# Fitting a minibinder to a helical face of a thioredoxin domain

A shallow helical surface poses an awkward chemical problem. A binder has to cover exposed hydrocarbon side chains without stranding the polar and charged groups among them, and it has to stay folded while doing so. Here that surface belonged to thioredoxin domain-containing protein 8, isoform X2, from Feliformia, and the binder was a 71-residue, three-helix miniprotein.

Target sequence: MVQIIKDMDEFSRFLKAAGCKLVVVEFSAKWCGPCKRIYPLVHAMSLQYQNVMFANVDVDDSKELAQTYHIRSVPTFQMFKQTQKIFEFCGADAQKLEAKIQELM

Starting binder: QSSSSESKKLMKEYVELYIKIVDVMEDDDLDGDDKKKKIKELYDQAYEVLKRLSKKDIKIAFKYLIKEFAQ

The predicted pose of the binder on its target:
């Protein structure tokens, strides 16, 4: 349920395919310990909130995406509706992530 | 939905699968393709357990996951 996004074209298509659904995007890196520990929780949320679309972007594999969306630290979660960013926060805070999903979905 | 004993067993399996996923992610001895394959298998197993849990029990199992990984 978590889509790996590799480039801008794939990201744009993913946001459009979501329609009116909330989209949660995690920007991560392979060297990021907190990213590794929160990813299982994000995956579990993707199974619980099947009406929410989830994506992961590796900032080193997709530098253009990281630059375009102004990623300065990992993990960063950005939330979208109808292709527009409506919320963002940094840090591996699973409780905050779930609370915001419930609020914005 | 079955007794609390069956629900507890399923919730424990669900949590333990995610613990294994983290262990695999952190295992430097696995190469990237083997790691991806093993993680996918564990996620598929977690989904099968999830389908057998009630909505209430899923919320309880997730609270256990947060306790496990939020430290």
């Amino acid at each position: 349920m978590v889509q790996i996004i590799k480039d801008m074209d794939e990201f744009s298509r993913f946001l459009k395919a979501a329609g009116c659904k909330l989209v949660v995007v995690e920007f991560s890196a392979k060297w990021c310990g907190p990213c590794k520990r929160i990813y299982p929780l994000v995956h579990a949320m993707s199974l619980q909130y099947q009406n929410v679309m989830f994506a992961n972007v590796d900032v080193d594999d997709s530098k253009e995406l990281a630059q375009t969306y102004h990623i300065r630290s990992v993990p960063t979660f950005q939330m979208f509706k109808q292709t527009q960013k409506i919320f963002e926060f940094c840090g591996a805070d699973a409780q905050k992530l779930e609370a915001k999903i419930q609020e914005l979905m | 939905q079955s007794s609390s004993s069956e629900s507890k067993k399923l919730m424990k399996e669900y949590v333990e699968l995610y613990i294994k996923i983290v262990d695999v992610m952190e295992d430097d001895d696995l190469d990237g393709d083997d790691k991806k394959k093993k993680i996918k298998e564990l996620y598929d197993q977690a989904y099968e357990v999830l389908k057998r849990l009630s909505k209430k029990d899923i919320k309880i199992a997730f609270k256990y996951l947060i306790k496990e990984f939020a430290q």

Every structure and outcome below was predicted by computer, and none was tested in the laboratory.

In the starting model, the binder's first helix lay against target Y39, P40, H43 and A44, with a salt bridge to R37. Its second helix met target Y39, H43 and L47, and its third covered the region around target L41. Each candidate was made from the best design so far and compared with it, and all substitutions refer to the binder.

## 1. I58P/F62L

Both substitutions fell in the third helix, where I58 rested against target Q48 and F62 lay among target L41, A44, M45 and E98. The candidate was inferior by the score, and it could not be placed on the target with confidence. Proline lacks the backbone NH that a helix uses for hydrogen bonding, and leucine offers less surface than phenylalanine, so either could have been responsible.

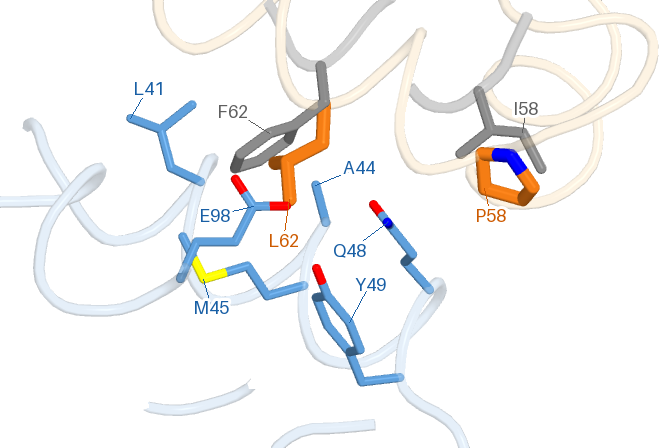
I58P/F62L near target L41, A44, M45, Q48 and E98, with old side chains in gray, new ones in orange and target residues in blue. In every panel, a dashed line is a polar contact in that particular model; only those that persist from model to model count as bonds in the text.

## 2. F62R

Arginine alone replaced the ring that contacted target L41, A44, M45 and E98. Predicted affinity was lower, and no reliable binding arrangement emerged. Although arginine could in principle pair with target E98, the rest of this patch is nonpolar and probably suited a hydrophobic ring better than a charge.

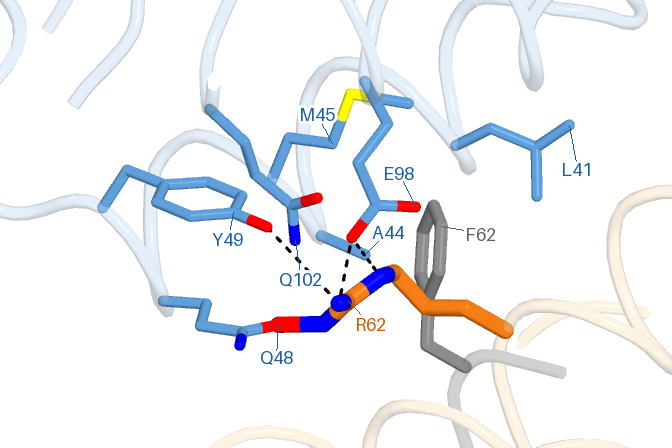
F62R beside target L41, A44, M45 and E98.

## 3. I21P/F62Y

I21, in the first helix, only grazed target P40, while tyrosine added a hydroxyl to the F62 ring beside target L41 and M45. This pair proved inferior by the score, leaving the binder's position uncertain. A proline in mid-helix could have distorted the fold, so the hydroxyl's effect could not be judged separately.

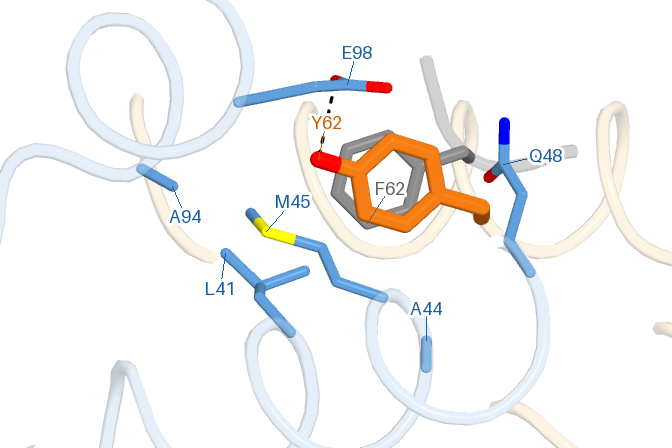
F62Y with target L41, A44, M45 and E98.

## 4. Y18M/F69H

Y18, in the first helix, covered target P40 and A44 and hydrogen-bonded to target H43. F69, in the third, leaned on target L41. Replacing both lowered predicted affinity and gave no trustworthy complex. Exchanging a flat ring for a flexible chain may have loosened one contact, and histidine may have been too polar for the other.

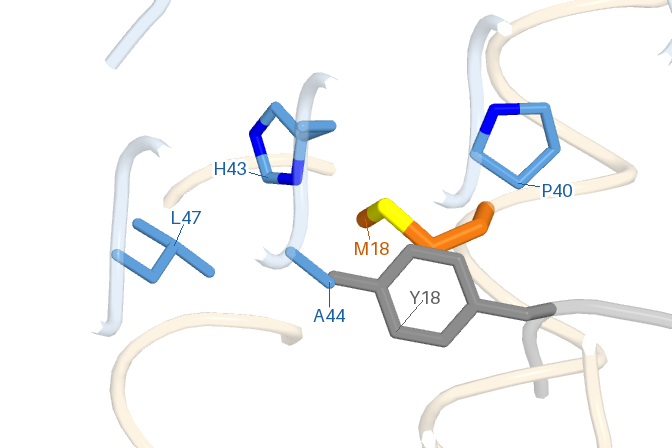
Y18M among target P40, H43, A44 and L47.

## 5. Y47K/F62Y

The binder's Y47, in the second helix, lay on the target's L47, and F62 occupied the patch around target L41 and M45. With lysine and tyrosine in their places, the candidate was inferior by the score and its docking was unresolved. Lysine may have covered leucine poorly, but F62Y had now appeared in two losing pairs and was also suspect.

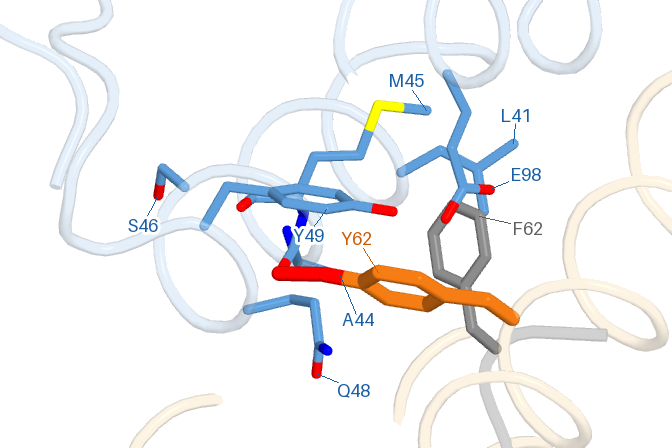
F62Y near target L41, A44, M45 and E98.

## 6. Y14Q/Y47W

Y14, in the first helix, brushed target A44 and L47, and Y47 sat more firmly on that same leucine. Predicted affinity fell, again without a dependable model of the complex. Tryptophan may have been too bulky, or losing the ring at position 14 may have weakened the binder's own packing.

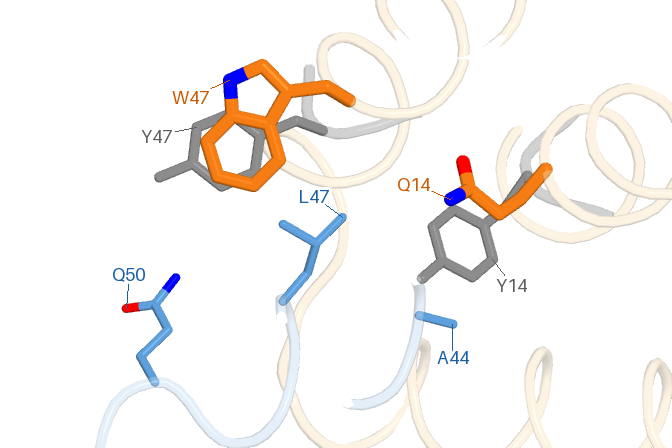
Y14Q/Y47W beside target A44, L47 and Q50.

## 7. Y18H/I58H

Histidine replaced both Y18, which contacted target P40, H43 and A44, and I58, which touched target Q48. The candidate was superior by the score and became the best design so far.

H18 stayed on target P40 and A44 but lost the hydrogen bond to H43, while H58 made a backbone hydrogen bond with target Q48. The whole binder shifted: Y47 reached target Q50, F69 reached target P40, and L65 left target L41. The gain may have come from this reseating, and neither histidine could be credited alone.

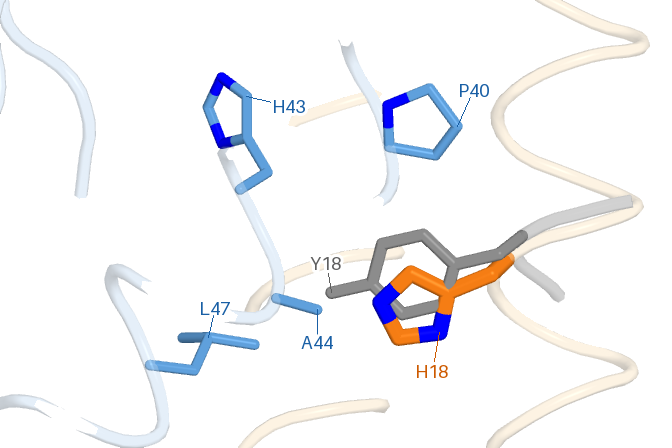
Y18H against target P40, H43, A44 and L47.

## 8. H18F/M25K

Both positions lay in the first helix, with H18 on target P40 and A44 and M25 on target Y39. Predicted affinity was much higher, and both substitutions were carried forward.

F18 kept the histidine's contacts and added target H43 and L47. K25 still lay against target Y39, as lysine's hydrocarbon stem can do while its charge stays in water. The wider nonpolar coverage by F18 was a plausible cause, although the two changes were not separated.

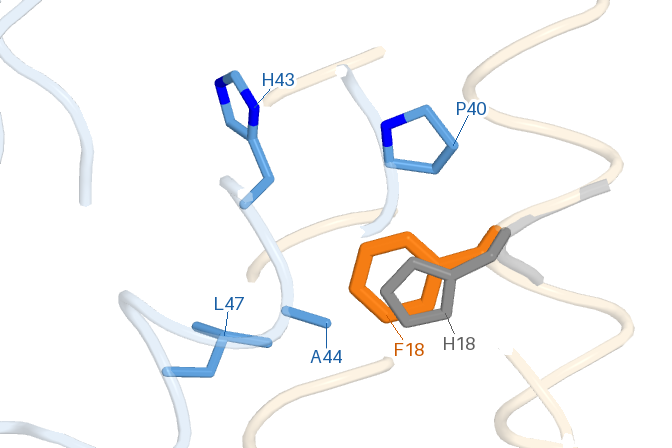
H18F among target P40, H43, A44 and L47.

## 9. L50M

L50, in the second helix, pressed against target L47. Methionine, a similarly sized hydrophobic residue, made the design far inferior by the score. M50 touched the same leucine, so the contacts did not explain the loss. Perhaps the branched, less flexible leucine fitted more snugly.

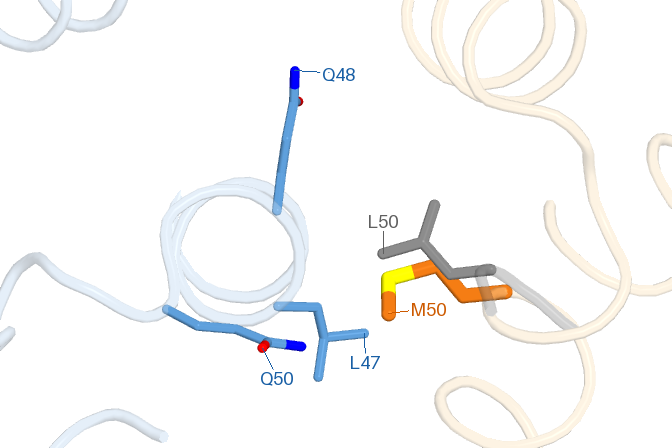
L50M near target L47, Q48 and Q50.

## 10. A70M

A70, at the end of the third helix, only just reached target L41. Lengthening it to methionine raised predicted affinity, and this became the best design so far.

M70 contacted target R37, I38, L41 and A92. Elsewhere, L65 regained target L41 and I66 met target Q95, while F62 lost target A44. The long nonpolar side chain probably filled space that alanine had left open.

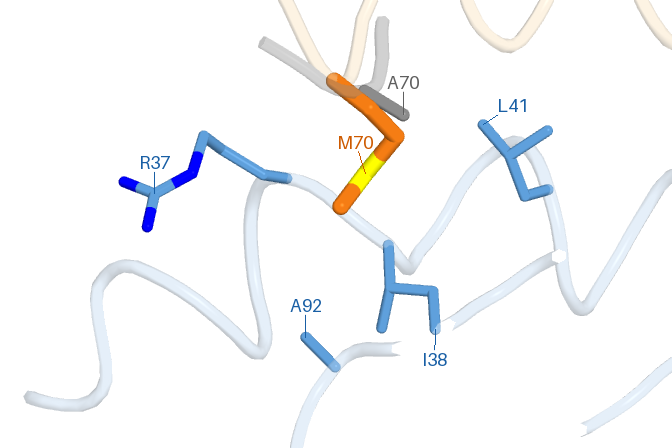
A70M with target R37, I38, L41 and A92.

## 11. Y43K

In the best design so far, the second helix's Y43 lay against target M1 and H43 and hydrogen-bonded to target Y39 and H43. Lysine here gave a much lower predicted affinity, and the binder had no convincing placement. Tyrosine offers a flat surface and a hydroxyl in fixed relation, which a flexible, charged chain probably could not reproduce.

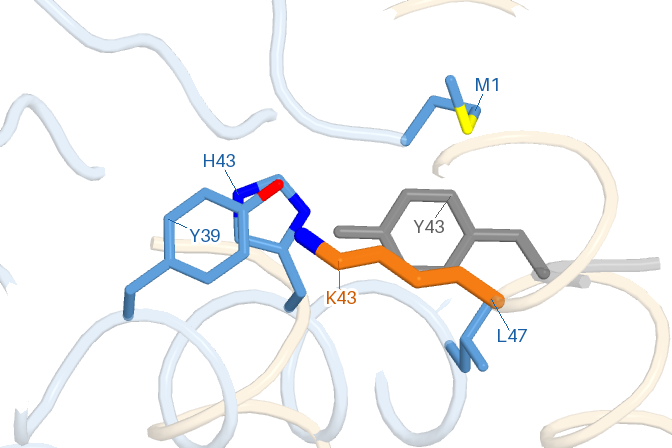
Y43K laid onto the earlier design's pose, with target M1, Y39, H43 and L47.

## 12. E26D/Y43E

E26, in the first helix, had paired with target R37 at the start but now only skimmed target K36. Y43 held its contacts with target M1, Y39 and H43. The candidate was far inferior by the score, with no credible bound structure. Since both a positive and a negative replacement for Y43 had accompanied large losses, removal of the tyrosine was the likely cause.

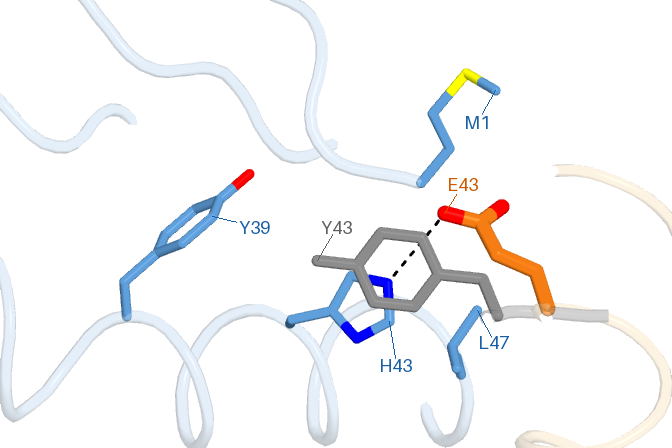
Y43E near target M1, Y39, H43 and L47.

## 13. K25I/L65Y

K25 rested on target Y39, and L65, in the third helix, on target L41. With isoleucine and tyrosine substituted, predicted affinity dropped sharply.

I25 touched target K36 and Y39, and Y65 kept target L41 while hydrogen-bonding to the backbone of target R37. Binder F18, I21 and Y43 picked up packing against target L41, P40 and Y39, respectively. However, F18 lost target H43 and L47, and Y43 lost its hydrogen bond to target Y39. One or both substitutions seemed to have traded valuable contacts for poorer ones.

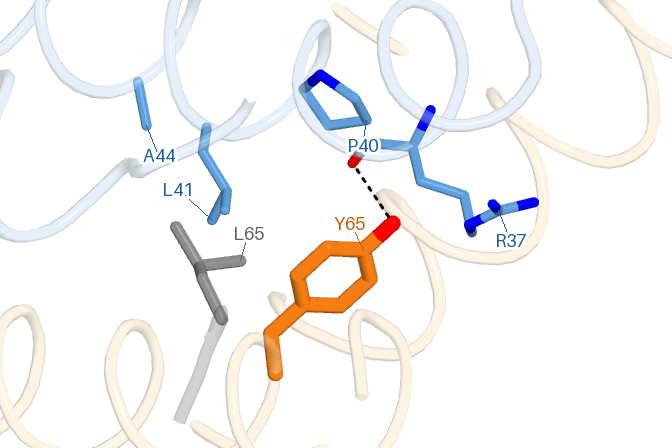
L65Y beside target R37, P40, L41 and A44.

## 14. E26D

This substitution shortened the acid that lightly touched target K36. Predicted affinity was essentially unchanged, and E26 was retained. D26 made no persistent contact with the target, suggesting that this position contributed little and that Y43E had caused the loss in candidate 12.

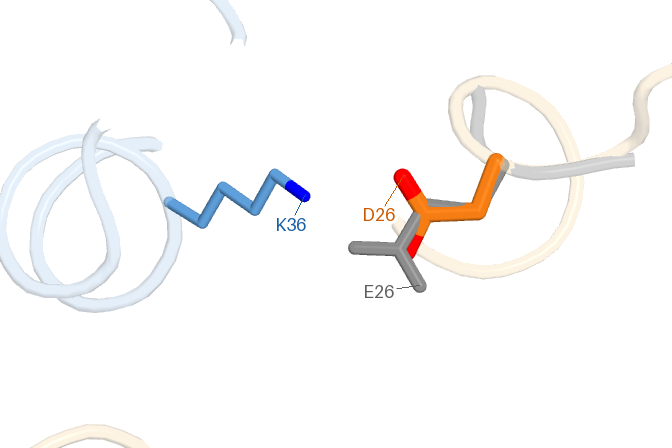
E26D near target K36.

## 15. K25R/D34E

Both substitutions preserved charge, one at K25 on target Y39 and the other at D34, in the second helix, which had no lasting target contact. The candidate was about level by the score and was not adopted. R25 still lay on target Y39 and E34 stayed clear of the interface, so either long, basic side chain appeared acceptable at position 25.

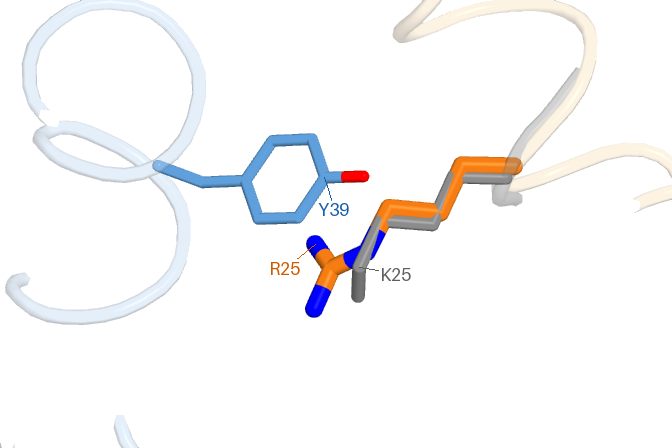
K25R against target Y39.

## 16. F18T/Y47E

F18 spanned target P40, H43, A44 and L47, while binder Y47 contacted target L47 and Q50. Predicted affinity was far lower, and the complex could no longer be modelled with confidence. Removing both rings probably uncovered much of the nonpolar surface around target L47, though their separate shares were unknown.

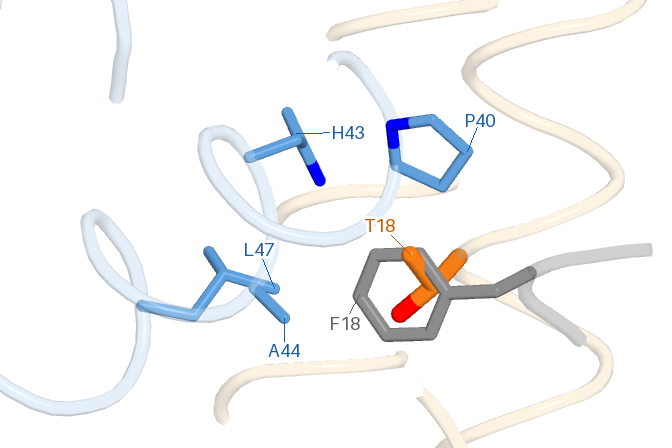
F18T among target P40, H43, A44 and L47.

## The resulting design

Candidate 10 was the best overall, differing from the start by Y18F/M25K/I58H/A70M. Its predicted affinity was much higher than the starting binder's, and its interface was modelled with confidence.

Final binder: QSSSSESKKLMKEYVELFIKIVDVKEDDDLDGDDKKKKIKELYDQAYEVLKRLSKKDHKIAFKYLIKEFMQ

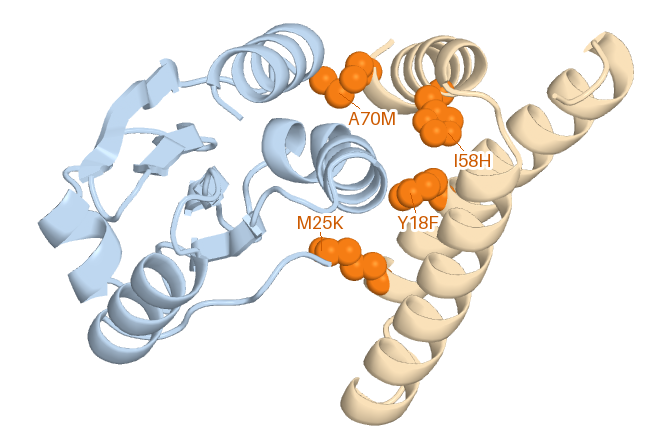
The final complex, with the target in pale blue, the binder in pale orange and side chains that differ from the start as orange spheres.

## What the predictions favored

The predictions favored broad hydrophobic coverage of the target helix from P40 to L47. The best design used F18 across target P40, H43, A44 and L47, with Y47 and L50 also covering that leucine. Its F62, L65, I66 and F69 surrounded target L41, and the long, nonpolar M70 extended this cluster to target I38 and A92. Binder position 43 called for tyrosine, which combined packing with hydrogen bonds to target Y39 and H43. Position 25 accepted lysine or arginine, and position 26 either acid.

The clearest things to avoid were a charge at binder position 43 or 62 and methionine at 50. Helical prolines and the other replacements for F62, Y47 and F69 fared poorly too, though only in pairs. Added contacts were not favored when they came at the expense of those made by F18 and Y43.